Mutating a minibinder against Staphylococcus competence protein ComK

Target, ComK: MIPHNSYHLLYIQTLQHSEHKTKCCFSTYDMVLPFPIKKVLIYYFEQHNQSYLQRLKLAKRLLAINKLVPLYISDQVVLFPIKHQRAPLQTYINALTIIGLTSTTNGVIITFENNIQLHVDEPYSLIYKKWQESTLLYHLVQKTMQIY

Starting binder: MEEEEIELEEVKKISKRFEELLRKLAEGTASEEEVEELIRILREAKATRFPFRFLFKYVLEMIEEFRRRKRR

A model of the two together, with the target as the first chain:
Amino acid sequence: MIPHNSYHLLYIQTLQHSEHKTKCCFSTYDMVLPFPIKKVLIYYFEQHNQSYLQRLKLAKRLLAINKLVPLYISDQVVLFPIKHQRAPLQTYINALTIIGLTSTTNGVIITFENNIQLHVDEPYSLIYKKWQESTLLYHLVQKTMQIY
Amino acid sequence: MEEEEIELEEVKKISKRFEELLRKLAEGTASEEEVEELIRILREAKATRFPFRFLFKYVLEMIEEFRRRKRR
């Protein structure tokens, strides 16, 4: 594949033992940023001229859900949370980069492009559901943006 | 050696340097030369699809705060 942007965001998560730092995992490398995860999210939205609150409201309406709400950021990034907003350790996963899910005894292995993996301690049915909701959100937003 | 592999390595090198400079800026340990290097990286990265470009506005704000404290 010719690189039109081979540095896709795969997931972001609160760095364990440092609530003020966030790990950003891209397809080719990861970074630790000196910002809390909510600031990383807000600045990511601001880069795309989007409001977190407006996108949250949009997703709630389009999907008819109120918890663990996926967030459409761009045509390359749709993030879904796996922990509620008050949890001290947060993970947001880019649904568009998932190529597989494998159930384990203690959770799920999420496989991304380039065979990068993330282990999460949530049930398979939850992760699969959020992946499907995020994919649906992507299509619904794309269809809305194409209204002539 | 393929052109794609060379460009990927250069992007990784620049991204690692950006991460280090950002850490120093956040800790208050960056030198003025390091701040100027960070500004150059931000300018060059605008013309290239670097993964960290979503941070540009915030990093610029951090630089302004750093320089404001130096003038005290």

All structures and binding outcomes here are computed, not measured, and may be mistaken.

Candidate 1. The binder's R53K variant is set against the starting design, the first reference, and its predicted binding is indistinguishable. Arginine and lysine at this helix 3 position both only graze target Q47. The swap keeps the positive charge at a marginal contact, which probably explains the tolerance. The reference stays.

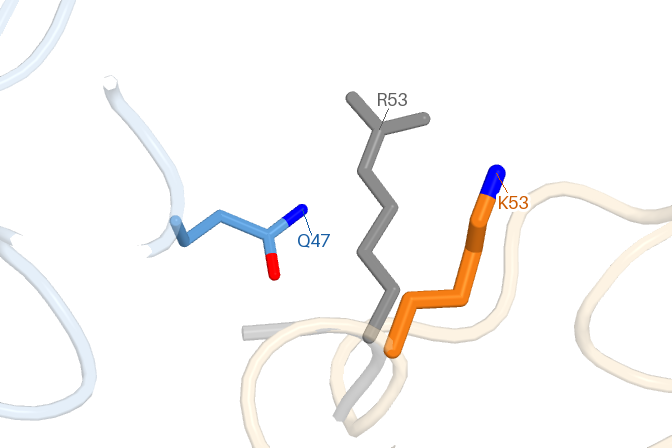
Binder R53K beside target Q47, with the old side chain in gray, the new one in orange and the target in blue. Dashes in these pictures mark polar contacts in a single prediction; a bond that most other predictions lack is treated as absent in the text.

Candidate 2. F54L — predicted call: worse. In the reference, F54 on binder helix 3 lies against target helix residues V40, Y43, Y44 and Q47. With leucine, the binder cannot be placed reliably. Leucine is still hydrophobic, so this tyrosine-rich patch may need the reach and flat face of a ring.

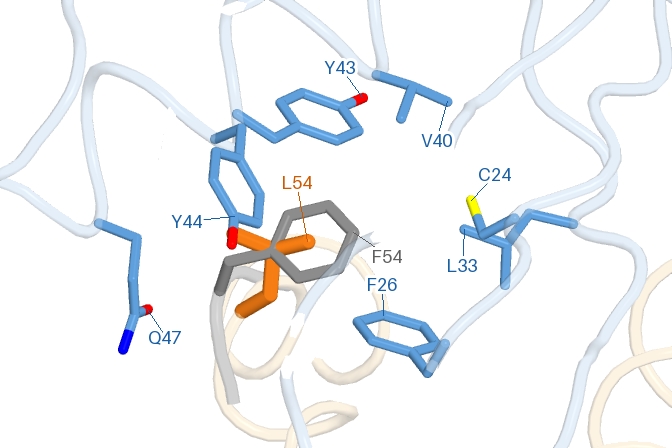
F54L with nearby target residues, including V40, Y43, Y44 and Q47.

Candidate 3. Expected effect on affinity, L22W+P51K: strongly detrimental. Binder L22, in helix 1, normally meets target P34 and F35, while binder loop residue P51 rests on target Y7, F26 and Y29. No dependable complex emerges. Tryptophan may crowd the first site, or lysine may bury a charge among the rings of the second.

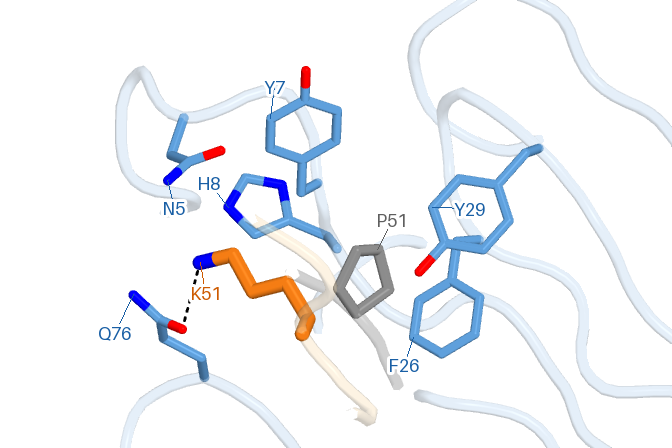
P51K with target residues including Y7, F26 and Y29.

Candidate 4. Variant F18Y+F54L, modelled against the target: a loss in affinity. Binder F18, in helix 1, only brushes target M31 before gaining a hydroxyl, and the variant's placement is uncertain. F54L alone fares similarly, so losing that ring may be explanation enough, with no sign of rescue by the tyrosine.

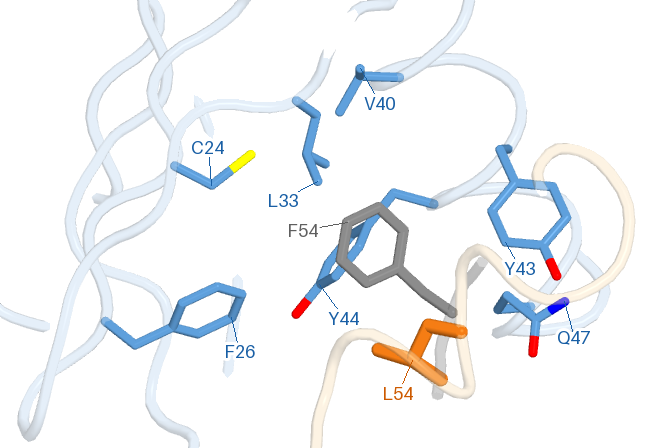
F54L amid target C24, F26, L33, V40, Y43, Y44 and Q47.

Candidate 5. Compared with the reference, V11I+E61Q is predicted to bind about equally well. Isoleucine in binder helix 1 touches target Y7 as valine does, and position 61 in helix 3 has no lasting target contact either way. Binder R49 also reaches target Y7, without evident benefit. Neither mutation is kept.

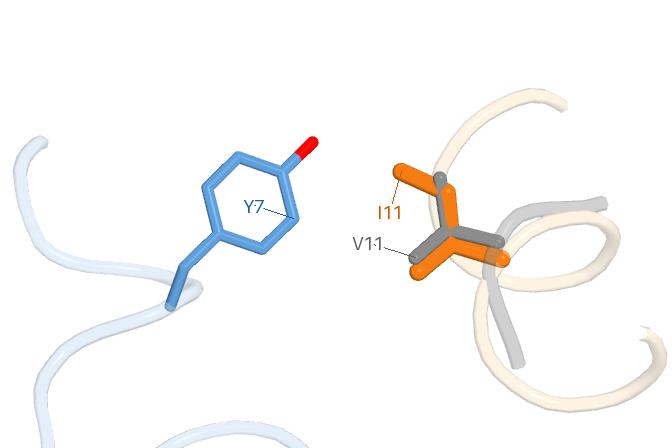
V11I next to target Y7.

Candidate 6. A47S — predicted call: better. Neither alanine nor serine at this binder loop position holds a contact with the target. Elsewhere, binder E4 now touches target M1. The hydroxyl might help settle the loop, but the contacts do not really explain the gain. This variant becomes the reference.

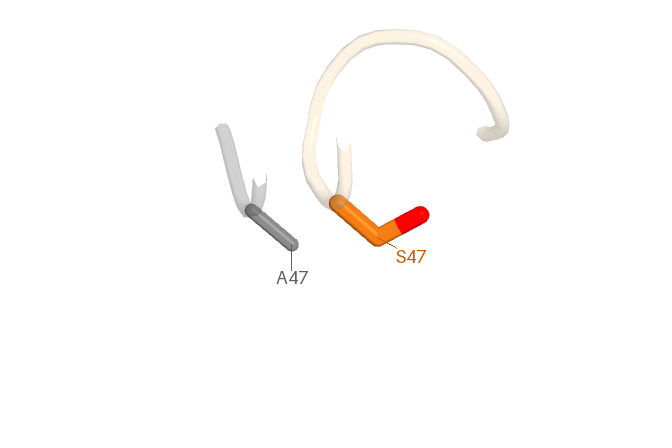
A47S, with no target residue near enough to draw.

Candidate 7. Expected effect on affinity, F18W+Y58R: detrimental. Binder W18 reaches target M31 and L33, where phenylalanine only skims M31. In binder helix 3, Y58 lies on target Y43 and hydrogen-bonds to target E46; arginine instead contacts target F35 and Y43 and bonds to the latter. Binder E4 leaves target M1. The added packing does not pay, perhaps because arginine brings charge to an aromatic surface, though either mutation could be responsible.

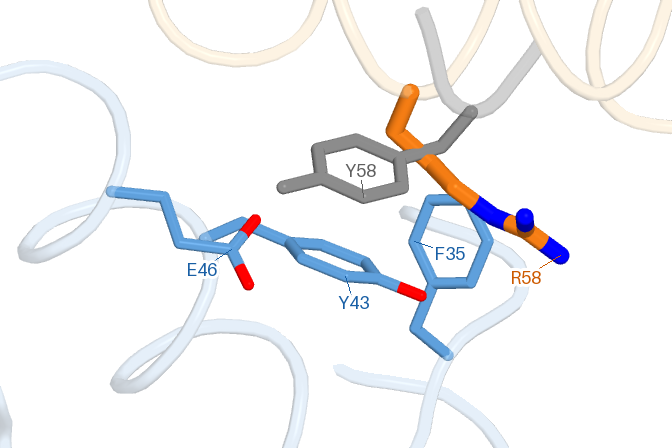
Y58R with target F35, Y43 and E46.

Candidate 8. Variant F18N+E19P, modelled against the target: a large loss in affinity. In the reference, binder E19 leans on target M31 and hydrogen-bonds to the backbone of target V32, in a strand. The variant has no trustworthy bound arrangement. Proline cannot make that bond and may kink helix 1, while asparagine removes a neighbouring hydrophobic ring.

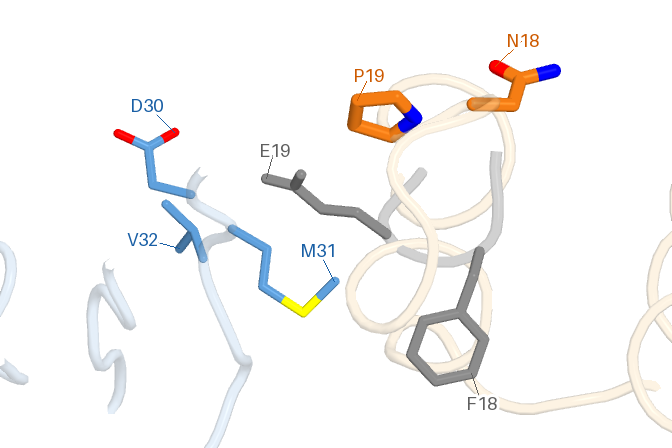
F18N+E19P overlaid on the reference pose, by target D30, M31 and V32.

Candidate 9. The E19D+M62L variant is set against the reference, and its predicted binding is far inferior. Its position on the target is unresolved. Aspartate keeps the charge but may be too short to reach the backbone of target V32. Branched leucine may also fit target F35 less well than the flexible M62 of binder helix 3.

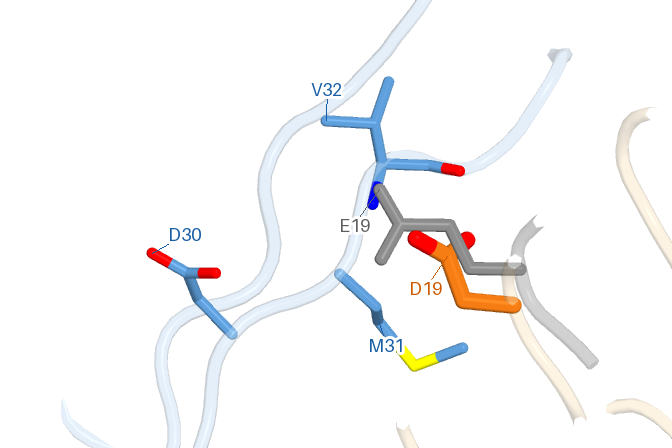
E19D alongside target D30, M31 and V32.

Candidate 10. E19Q+L22E — predicted call: much worse. No reliable complex is available to inspect. Glutamine could in principle keep the hydrogen bond to target V32, whereas glutamate puts a charge where binder L22 covers nonpolar target P34. That mismatch is a plausible cost, but the pair does not isolate it.

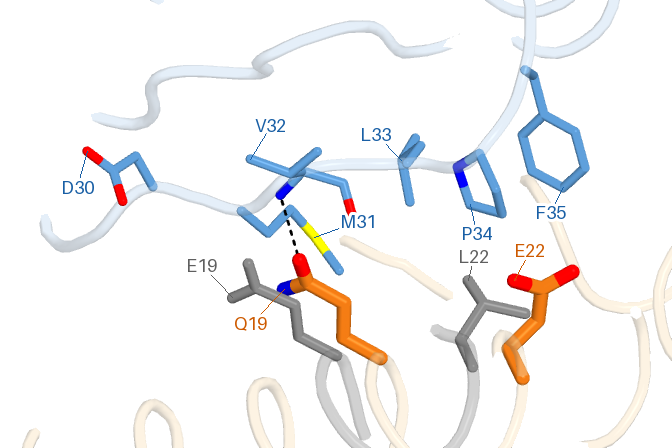
E19Q+L22E along target residues D30 to F35.

Candidate 11. Expected effect on affinity, K16D+F54V: strongly detrimental. K16 in binder helix 1 sits at the fringe of target D30, so aspartate could introduce repulsion. Valine replaces the ring that spans target V40, Y43, Y44 and Q47. Both explanations are tentative, since the variant finds no convincing placement.

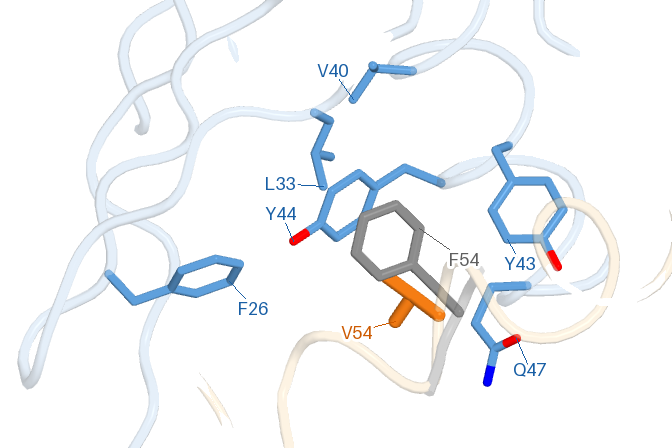
F54V with target residues including V40, Y43, Y44 and Q47.

Candidate 12. Variant F54V, modelled against the target: a loss in affinity. Valine retains target Y43, Y44 and Q47 but no longer reaches V40, suggesting an underfilled site. A new contact between binder E19 and target V32 does not compensate. The loss is milder than in candidate 11, implying that K16D adds harm there.

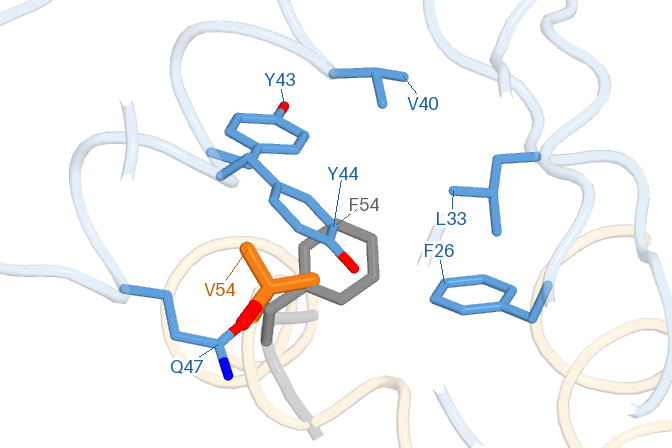
F54V facing target F26, L33, V40, Y43, Y44 and Q47.

Candidate 13. Set against the reference, K12R+M62K shows inferior predicted binding. Arginine in binder helix 1 keeps lysine's contact with target T28, but binder K62 lets go of target F35. Binder F54 and Y58 pick up target L33 and F35 respectively, while the bond to target E46 and the contact with target M1 disappear. Trading methionine for a charge beside a phenyl ring seems the likelier cause.

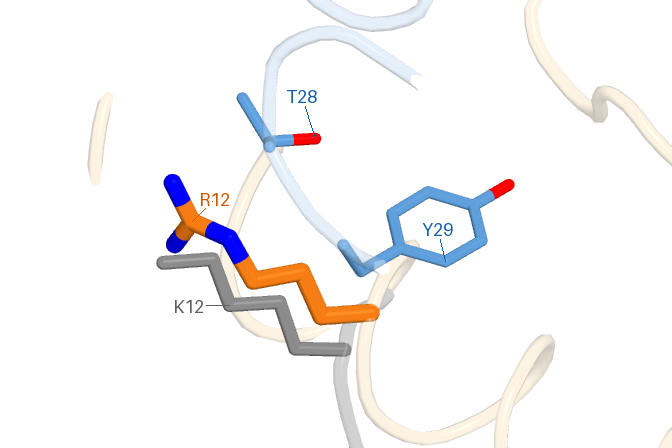
K12R near target T28 and Y29.

Candidate 14. V11M+Y58P — predicted call: better. Binder V11 has no stable target contact in this reference, and the longer methionine reaches target Y7. Binder P58 stays against target Y43 but gives up the hydrogen bond to target E46. Proline usually strains a helix, yet is accommodated here. Both nonpolar side chains may suit their aromatic partners, and neither can be credited alone. Both join A47S in the reference.

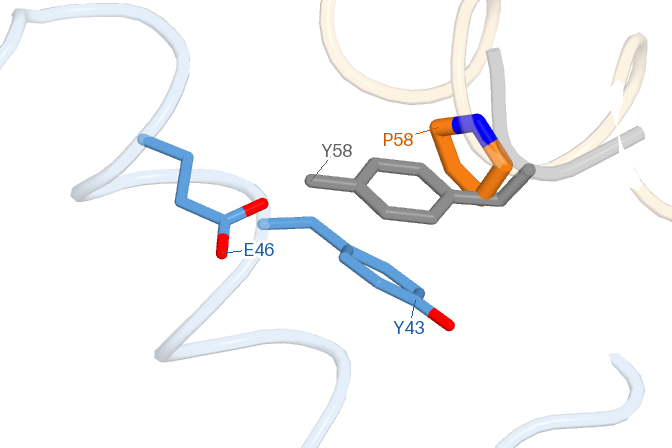
Y58P with target Y43 and E46.

Candidate 15. Expected effect on affinity, E7P+P51M: beneficial. Binder loop position 7 has no steady partner on the target before or after. Binder M51 meets the same target Y7, F26 and Y29 as proline, perhaps moulding to the rings more closely. Along binder helix 1, F18 settles onto target M31, and target Y29 exchanges its contact with K12 and hydrogen bond with S15 for equivalents with K16 and E19. Either mutation could drive this adjustment, and both enter the reference.

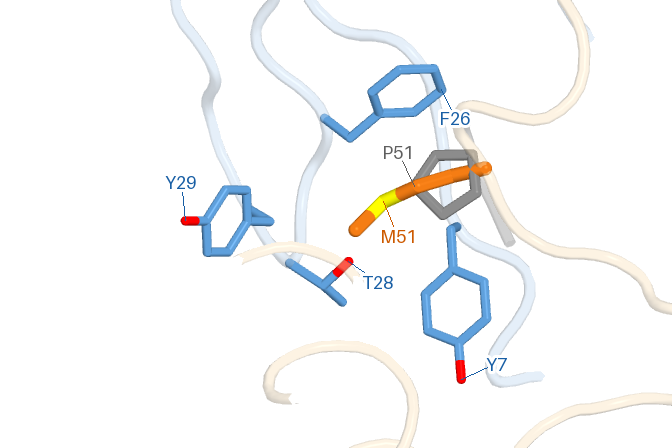
P51M among target Y7, F26, T28 and Y29.

Candidate 16. Variant F50E+L60M, modelled against the target: a large loss in affinity. Neither binder F50, in the loop, nor L60, in helix 3, holds a target contact; afterwards, only E50 grazes target Q47. Yet binder E19 loses its hydrogen bonds to target Y29 and V32, now merely touching V32, and binder K16 leaves Y29. The damage looks indirect, possibly through disturbed packing within the binder.

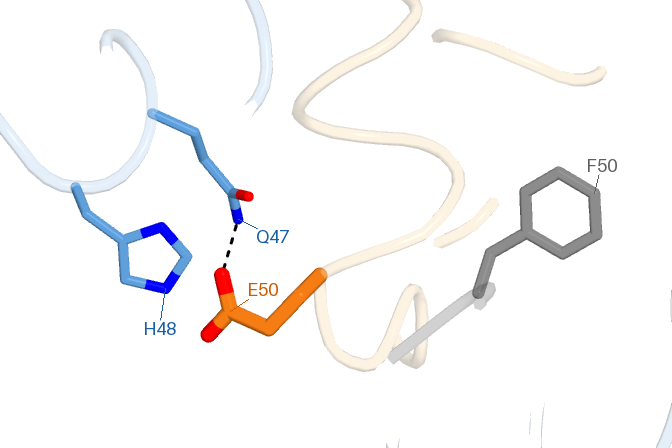
F50E near target Q47 and H48, with the reference binder overlaid on the variant's pose.

Candidate 17. The R23Q+F54V variant is compared with the reference, and its computed binding is far inferior. Q23 in binder helix 1 gains a hydrogen bond to target K21, where arginine has no lasting contact, but binder V54 loses target F26 and V40. The binder shifts, making some new contacts while its M51 leaves target Y7 and its E19 stops bonding to target Y29. F54V probably contributes, as in candidate 12, but may not explain the whole drop.

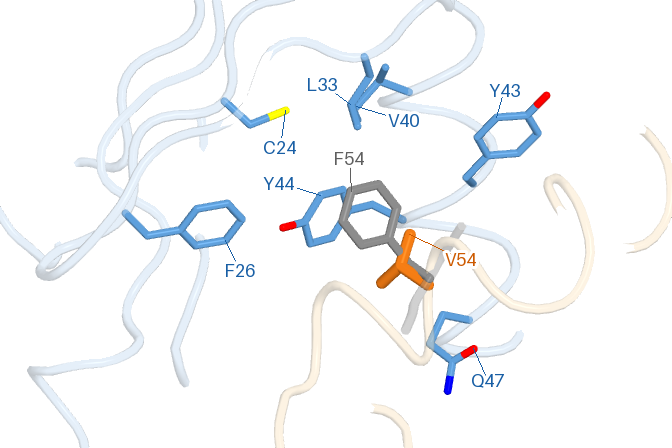
F54V with target residues including F26, V40, Y43 and Y44.

Candidate 18. E19Q — predicted call: worse. Glutamine preserves the contact with target M31 and the backbone bond to target V32, but not the bond to target Y29. Binder K16 also leaves Y29 and binder F52 leaves target C24 and F26, despite gains at binder L22 and M51. A carboxylate, with both oxygens accepting hydrogen bonds, appears to suit this site better than an amide.

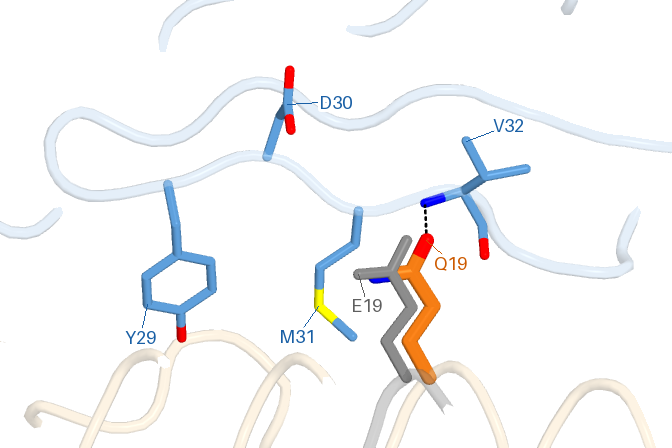
E19Q beside target Y29, D30, M31 and V32.

Candidate 19. Expected effect on affinity, F18Q+M51Y: strongly detrimental. The reference has binder F18 on target M31 and binder M51 among target Y7, F26 and Y29; the variant cannot be positioned with confidence. Glutamine may be too polar for the first site, or tyrosine too bulky and rigid for the second.

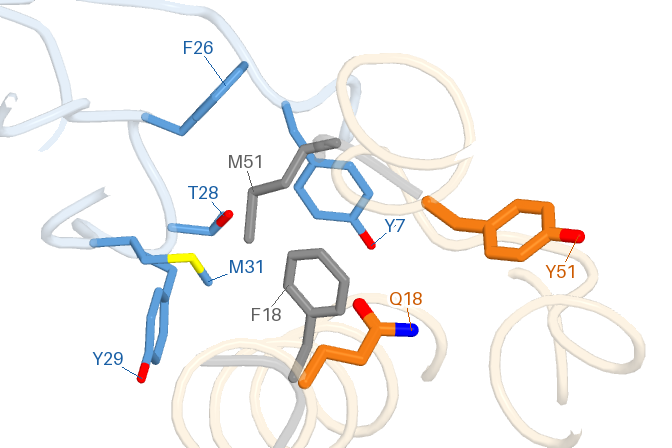
F18Q+M51Y overlaid on the reference pose, by target Y7, F26, T28, Y29 and M31.

The best design is candidate 15, carrying E7P+V11M+A47S+P51M+Y58P. It is predicted to bind far better than the start, with a confidently modelled interface.

Final binder: MEEEEIPLEEMKKISKRFEELLRKLAEGTASEEEVEELIRILREAKSTRFMFRFLFKPVLEMIEEFRRRKRR

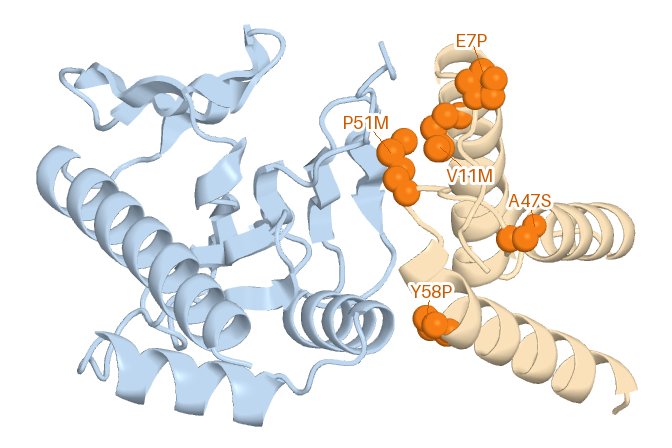
The final complex, with the target pale blue, the binder pale orange and mutated side chains as orange spheres.

The predictions favor nonpolar coverage of ComK's aromatic surface, together with a well-placed glutamate. Binder F54 spans target F26, V40, Y43, Y44 and Q47, and outperforms both leucine and valine. Binder E19 hydrogen-bonds to target Y29 and the V32 backbone, and even glutamine falls short. Single mutations support both preferences, as well as serine at binder position 47, whose benefit remains unexplained.

The other preferences rest on paired mutations or contacts alone. They favor methionine at binder positions 11 and 51, around target Y7, accompanied by proline at 58 and 7. They also favor keeping hydrophobic binder residues in place: F18 and F52 on target M31, L22 on target P34, and L55 and M62 on target F35. Designs fare worse in prediction when they introduce charge at binder positions 22, 50, 51, 58 or 62, reverse it at 16, or replace the phenylalanine at 18. An extra contact elsewhere is not expected to make up for disturbing F54 or E19.